Designing a small binder for a Streptomyces anti-sigma factor antagonist

An arginine stands out at this site, a long, positively charged side chain beside a patch of leucines and valines. It belongs to the target, an anti-sigma factor antagonist from Streptomyces, and the binder is an 84-residue helical miniprotein. All structures here are computed, and every effect on binding comes from calculation rather than experiment.

Target sequence: MERGRFQVQGEVQSAGIGVVRVSGELDYDGVAALEDAVRSVRALGSHCLLLDLSGLTFMDSSGVNALLKARRDAHVTGGWMRIAGPQPPVLKVIELVGLDQAIPLYNSVSDALEA

Starting binder: SIEERLIELIKRGDPKDIEEVLELLKKLKEKYEREIPKNDKELIRKVRRLANIDAAYKILKRGGFDKESKKKIEKYLEEALKNA

Predicted complex (target, then binder):
Amino acid sequence: MERGRFQVQGEVQSAGIGVVRVSGELDYDGVAALEDAVRSVRALGSHCLLLDLSGLTFMDSSGVNALLKARRDAHVTGGWMRIAGPQPPVLKVIELVGLDQAIPLYNSVSDALEA
Amino acid sequence: SIEERLIELIKRGDPKDIEEVLELLKKLKEKYEREIPKNDKELIRKVRRLANIDAAYKILKRGGFDKESKKKIEKYLEEALKNA
Repeated sequence: MERGRFQVQGEVQSAGIGVVRVSGELDYDGVAALEDAVRSVRALGSHCLLLDLSGLTFMDSSGVNALLKARRDAHVTGGWMRIAGPQPPVLKVIELVGLDQAIPLYNSVSDALEA
Repeated sequence: SIEERLIELIKRGDPKDIEEVLELLKKLKEKYEREIPKNDKELIRKVRRLANIDAAYKILKRGGFDKESKKKIEKYLEEALKNA
């Protein structure tokens, strides 16, 4: 049975917004890759982070902690963090723990960009 | 307290206590859910606590107090109960 490998890609869009797209399962093993991608878009000058969760099928407390750290880093430099497109299993975790009270949540990347 | 009872029961790891521990974790979740954070630090702490309580609940429900599950449950509870 194939495991849901965590994958992440980051880019800085023309408006200077760092967009990080994730897929698979975000647990302890995936945190370093996520942190590296966030660091890379920040090193390119982005203070604003949009995390596209549409490919994410699972997230545990390690993933929640990683998102909170990314949020803190964005806020320290006067930027923002937004999350977009979580699938139902991940959305359940977000709402259960109140992560959407700490990080604005949008239905899609397009909605998060237009906020 | 709920916290003290949870620590005691989880350390013992008696299968007879599983339903009580599940109920206590639910009560602890409700306790933290009702807290209204006054600042960003308290909001982040609340989210962290709820995430770890939920993780402990799910592992206990799936695996009871088997050795691997008990170890994870203890770790998640410790993280949830940190005051710092």

The binder starts out making most of its contacts through its third helix. D40 forms a salt bridge with that arginine, target R71, while L43, I44, V47, L50, A51 and D54 lie across the neighboring surface. K29, from the second helix, rests on target L96. Each round changes the best design so far, which I call the parent. Residues belong to the binder unless marked as the target's.

Round 1. As a result of D40->Q, A51->V and D54->E, much predicted affinity is lost. In the parent, D40 pairs with target R71, A51 sits against target S61, V64 and V97, and D54 touches target L96. The variant has no reliable pose, so lost charge and added bulk are both possible causes.

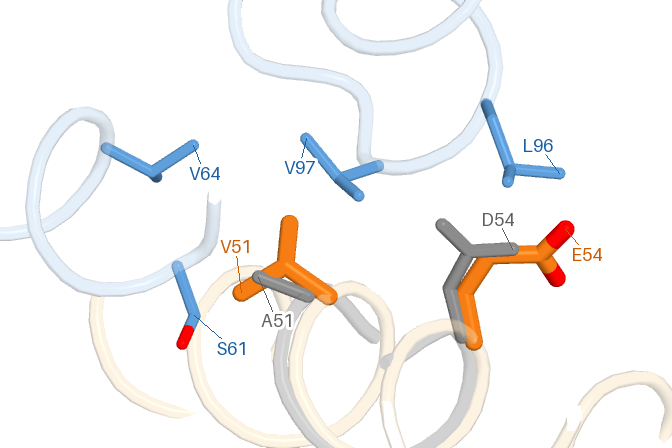
A51->V and D54->E overlaid on the parent's pose near target S61, V64, L96 and V97, with old side chains gray, new ones orange and target residues blue. In every panel, a dashed line is a polar contact in that particular model; the discussion ignores those that don't recur across predictions.

Round 2. The effect of A51->V alone on predicted binding is strongly negative, and the model cannot place the binder with confidence. Alanine's methyl group meets three target residues, S61, V64 and V97, so I infer there is little room for a branched side chain. This change could account for round 1 by itself.

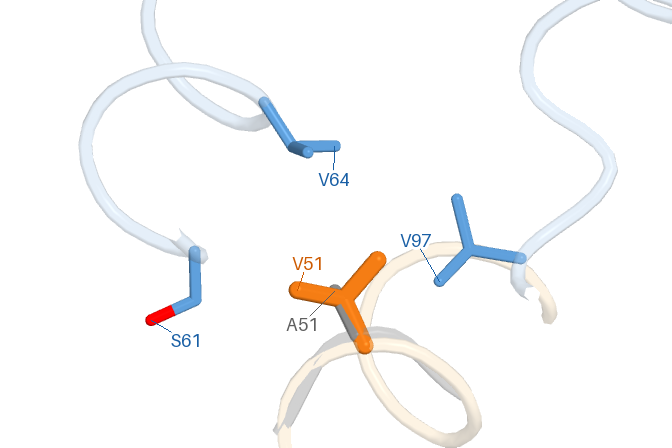
A51->V overlaid on the parent's pose beside target S61, V64 and V97.

Round 3. With I44->H, A51->G and D54->E, the binder is predicted to be looser than the parent. The pose is uncertain. Histidine replaces a greasy contact with target L68 and R71, glutamate lengthens the acid beside target L96, and glycine removes the methyl at 51 and tends to destabilize helices. Any of these could contribute.

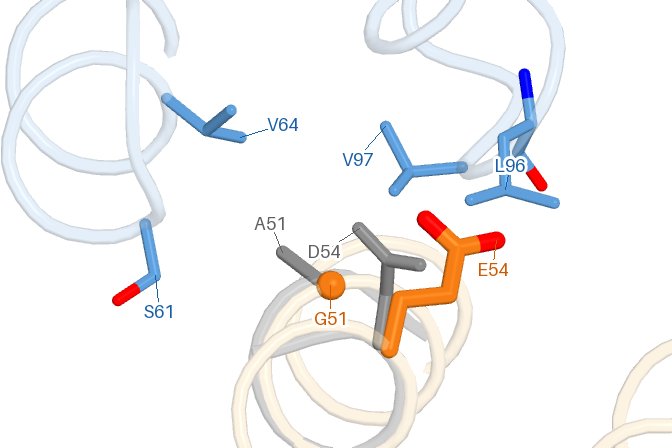
D54->E and A51->G overlaid on the parent's pose near target S61, V64, L96 and V97.

Round 4. As a result of E33->Y, D40->N and L50->V, predicted affinity is lost. E33 only grazes target L96, but asparagine cannot keep the salt bridge to target R71, and valine has less reach than the leucine resting on target V97. Without a dependable pose or single changes, the blame stays shared.

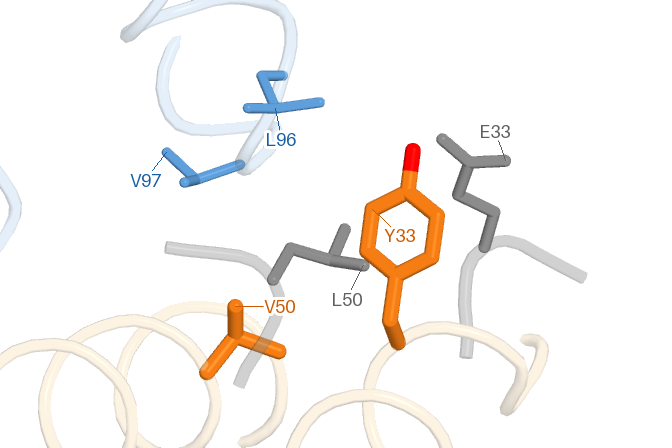
L50->V and E33->Y with target L96 and V97.

Round 5. The effect of A51->F, I53->T and D54->L on modelled binding is strongly negative. No convincing pose emerges. I53 has no lasting target contact, and leucine seems a reasonable neighbor for target L96. Given round 2, my main suspect is the large ring at 51, though it is not tested alone.

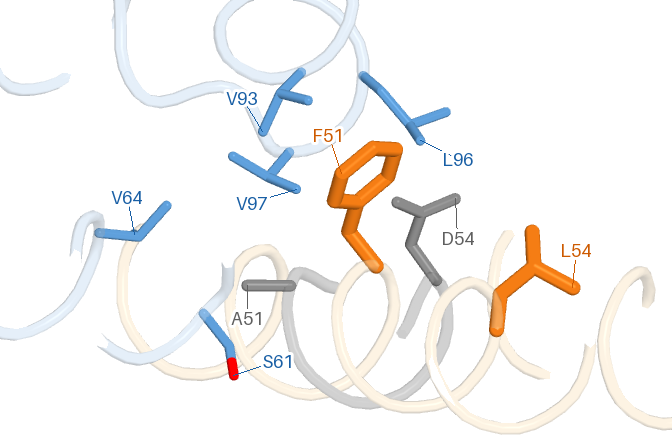
A51->F and D54->L overlaid on the parent's pose among target S61, V64, V93, L96 and V97.

Round 6. With I53->L and A55->D, the binder is predicted to be tighter than the parent, and both changes carry forward. Position 53 makes no steady contact before or after. Position 55 goes from none to lying against target S61 and hydrogen bonding with both its side chain and its backbone. Those bonds plausibly outweigh the nearby negative charge of target D60, although L53 may also contribute.

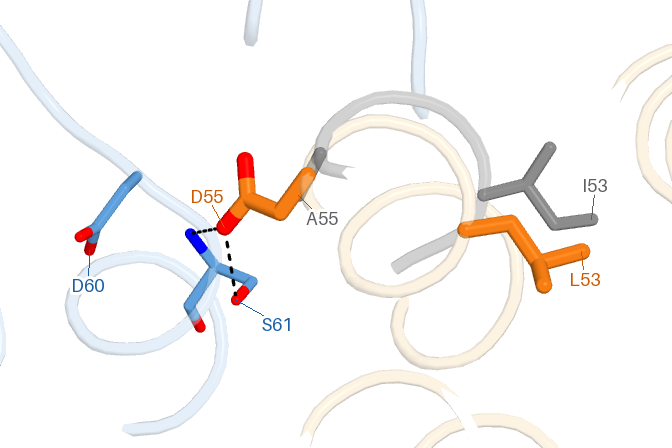
A55->D and I53->L with target D60 and S61.

Round 7. As a result of D40->E, predicted affinity is lost. Glutamate keeps the salt bridge to target R71 and even packs against that arginine, so the contacts do not explain the drop. Perhaps the longer, more flexible side chain costs more to hold in place.

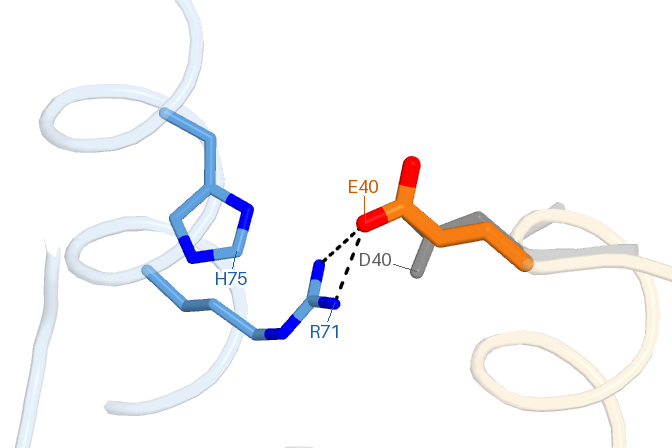
D40->E with target R71 and H75.

Round 8. The effect of E33->V, A51->S and D55->Q on computed binding is strongly negative, with no trustworthy pose. E33 has no steady contact in this parent. Serine puts a hydroxyl beside target V64 and V97, and glutamine replaces the short carboxylate bonded to target S61, so those two look the likelier causes.

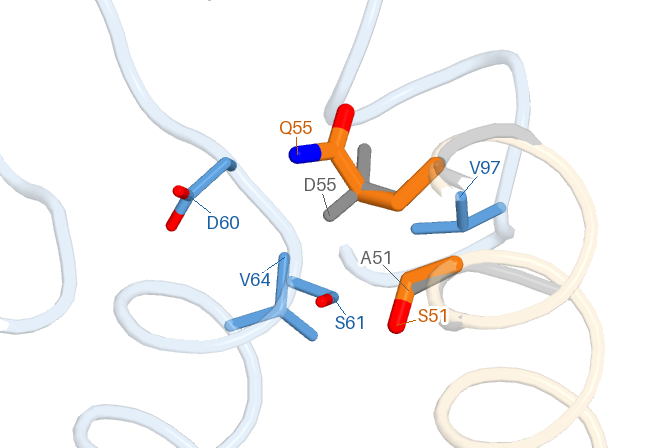
A51->S and D55->Q overlaid on the parent's pose near target D60, S61, V64 and V97.

Round 9. With D40->Q, D55->Y and Y76->N, the binder is predicted to be far looser than the parent. The changes remove the acids facing target R71 and S61, along with a fourth-helix tyrosine that brushes target D60 and S61. Losing both polar anchors is a plausible reason, but the pose is too uncertain to confirm it.

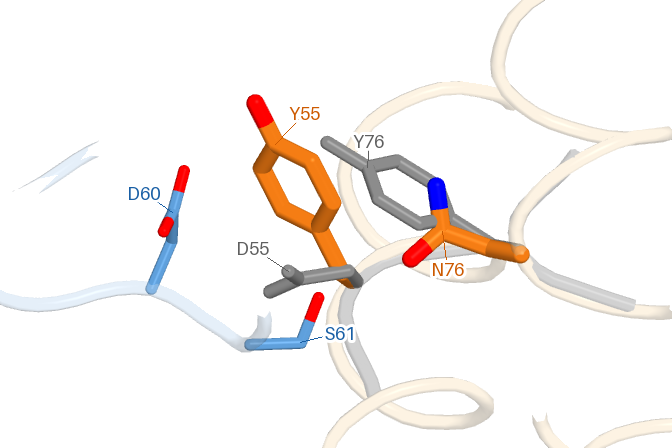
D55->Y and Y76->N overlaid on the parent's pose beside target D60 and S61.

Round 10. As a result of V47->S, a large amount of predicted affinity is lost, and the docking becomes unreliable. Valine nestles among target L68, V97 and L99 in the middle of the hydrophobic patch. Serine would likely leave a gap there and bury a hydroxyl among side chains that cannot hydrogen bond with it.

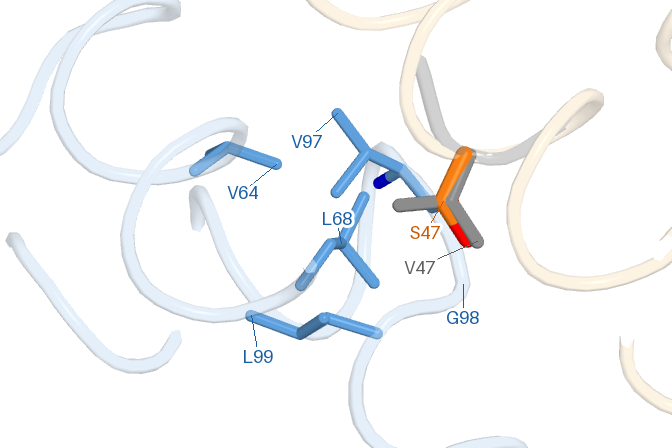
V47->S among target V64, L68, V97, G98 and L99.

Round 11. The effect of D55->E and E79->Y on predicted binding is strongly negative, and no firm pose is found. Glutamate keeps the charge, but its extra carbon may misalign the hydrogen bonds to target S61. E79 only skims target N65, yet a bulky tyrosine there could also interfere.

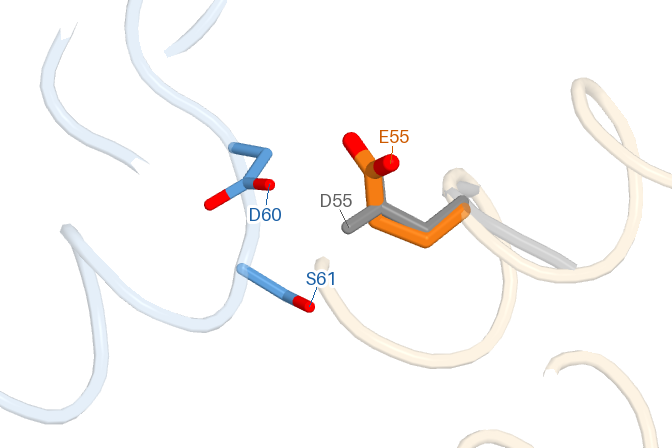
D55->E overlaid on the parent's pose next to target D60 and S61.

Round 12. With F65->K, the binder is predicted to be tighter than the parent, and the lysine carries forward. Neither residue at this loop position holds a target contact, so the interface offers no explanation. Swapping a hydrophobic ring for a charged side chain may suit the binder's own loop.

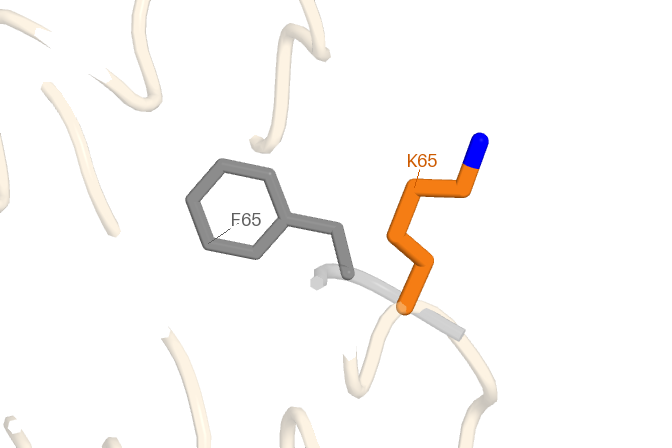
F65->K, with no target residue close enough to draw.

Round 13. As a result of E33->F, A51->G and D55->S, much predicted affinity is lost. E33 is at the margin, just reaching target L96. The other changes strip the methyl facing target V64 and V97 and the carboxylate bonded to target S61. The pose is unresolved, and this round cannot separate the three.

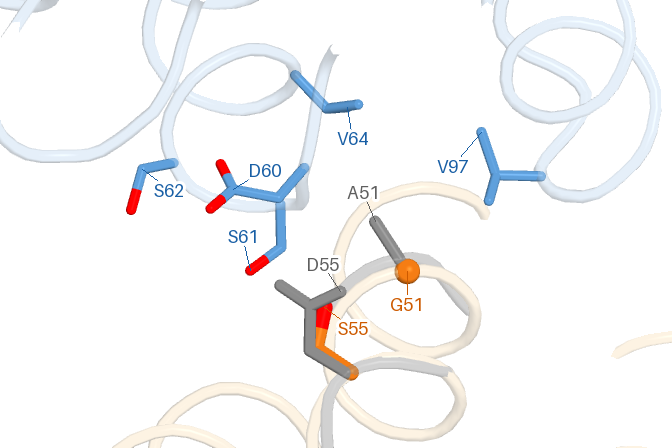
D55->S and A51->G overlaid on the parent's pose near target D60, S61, S62, V64 and V97.

Round 14. The effect of E33->F alone on predicted binding is positive, and this becomes the parent. Where glutamate hardly reaches target L96, the ring lies against target G98 and Q101, and K29 gains a hydrogen bond to the backbone of target E95. Glycine has no side chain, so it probably leaves a shelf that suits a flat ring. The loss in round 13 now points to A51->G, D55->S or both.

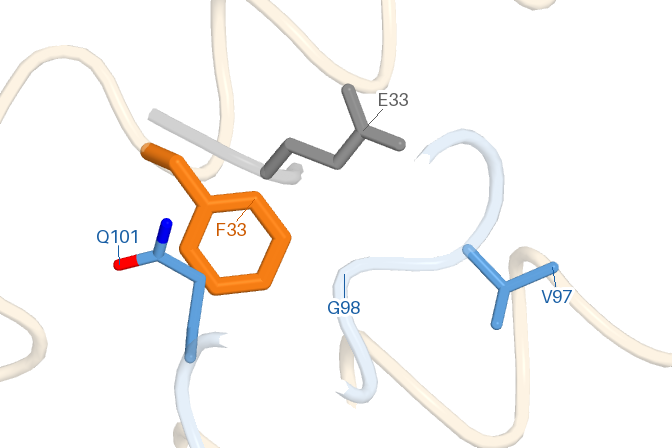
E33->F with target V97, G98 and Q101, the old binder overlaid on the new pose.

Round 15. With F33->Y, A51->Y and Y76->Q, the binder is predicted to be far looser than the parent, and its placement is uncertain. A large ring at 51 probably crowds target S61, V64 and V97. The new hydroxyl near target G98 and Q101 could matter too, as could losing Y76's light touch on target S61.

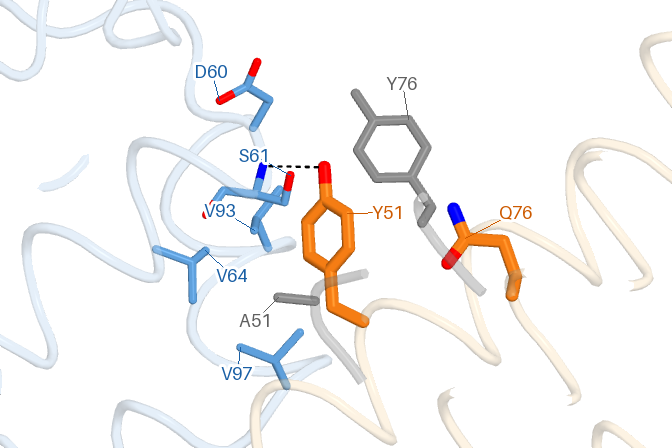
A51->Y and Y76->Q with target D60, S61, V64, V93 and V97.

Round 16. As a result of L43->R, I44->D and D54->I, predicted affinity is gained, and all three carry forward. Isoleucine at 54 covers target V97 as well as L96, a sensible match for that greasy surface. The others look less helpful. R43 keeps target A102, loses target Q101 and sits near the like charge of target R71, while D44 keeps target L68 but no longer packs against target R71. I suspect I54 helps most, but nothing isolates it.

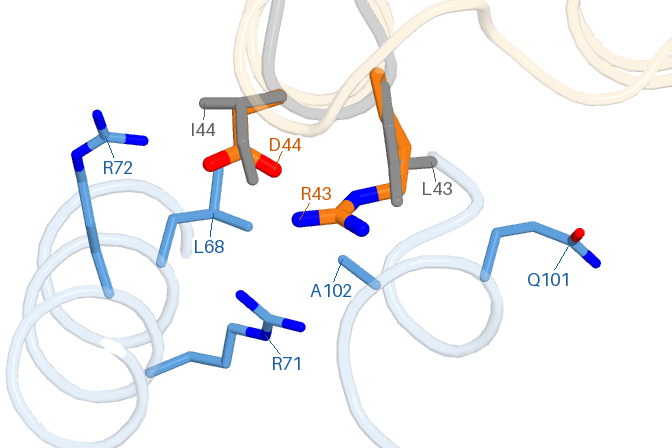
L43->R and I44->D with target L68, R71, R72, Q101 and A102.

Round 17. The effect of F33->L on modelled binding is strongly negative. Leucine holds neither target G98 nor Q101. K29 trades its hydrogen bond to target E95 for contact with target L96, and R48 comes off target L68. A new salt bridge from D44 to target R71 does not make up for it. Being hydrophobic is apparently not enough at 33.

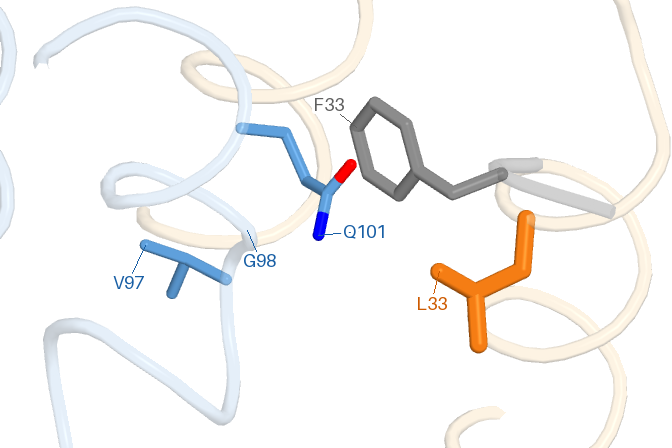
F33->L with target V97, G98 and Q101.

Round 18. With F33->T, the binder is predicted to be looser than the parent. Threonine seems too short to reach target G98 and Q101, and R48 again leaves target L68. K29 keeps its hydrogen bond, however, and K29, D40 and R43 pick up packing on target L96, R71 and Q101, respectively. That may be why the drop is smaller than with leucine.

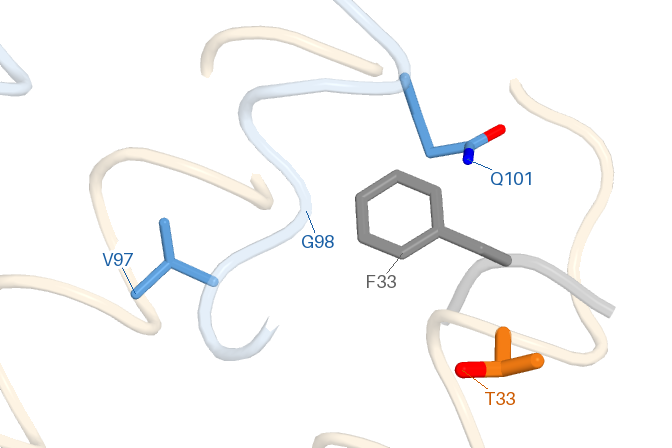
F33->T with target V97, G98 and Q101.

Round 19. As a result of F33->Y, predicted affinity falls sharply. Tyrosine loses target G98 and only grazes target Q101. K29 swaps its bond to target E95 for packing on target L96, R48 leaves target L68, and D55 stops packing against target S61. The extra hydroxyl seemingly keeps the ring from settling and shifts the wider interface, which may also have contributed in rounds 4 and 15.

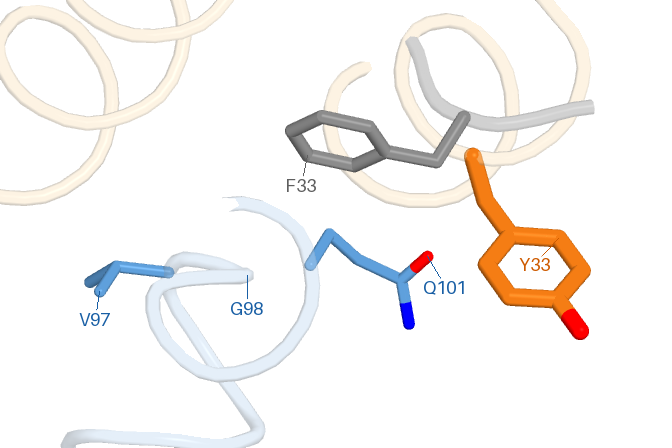
F33->Y with target V97, G98 and Q101.

The best design is the one from round 16, carrying E33->F, L43->R, I44->D, I53->L, D54->I, A55->D and F65->K. Its interface is modelled with confidence, and it is predicted to bind far better than the starting binder.

Final binder: SIEERLIELIKRGDPKDIEEVLELLKKLKEKYFREIPKNDKERDRKVRRLANLIDAYKILKRGGKDKESKKKIEKYLEEALKNA

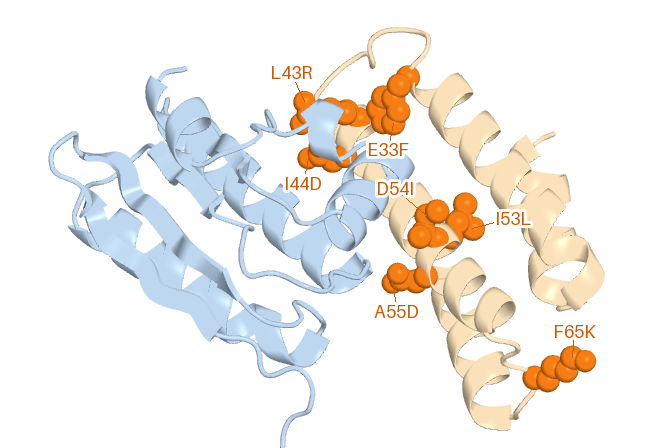
The final complex, with the target pale blue, the binder pale orange and side chains that differ from the start as orange spheres.

So what does this target want? The predictions favor a closely fitted hydrophobic center, with V47 against target L68, V97, G98 and L99, L50 on target V97, and a small alanine at 51 against target S61, V64 and V97. The best design extends this with I54 over target L96 and V97, though that change comes only as part of a group.

Around the center, the predictions favor short acids at both ends: D40 for the salt bridge to target R71, and D55 for hydrogen bonds to target S61. From the second helix, they favor phenylalanine at 33 against target G98 and Q101, accompanied by K29 bonding to the backbone of target E95. Positions 43 and 44 accept charged residues, at least alongside I54, and lysine is preferred to phenylalanine at loop position 65.

They argue against serine at 47, added bulk at 51, glutamate at 40, and leucine, threonine or tyrosine at 33. Glycine or serine at 51 and every replacement for D55 also fare poorly, though only in combination with other changes. Even swaps that look conservative can be costly in these predictions, so match length and shape as well as charge and hydrophobicity.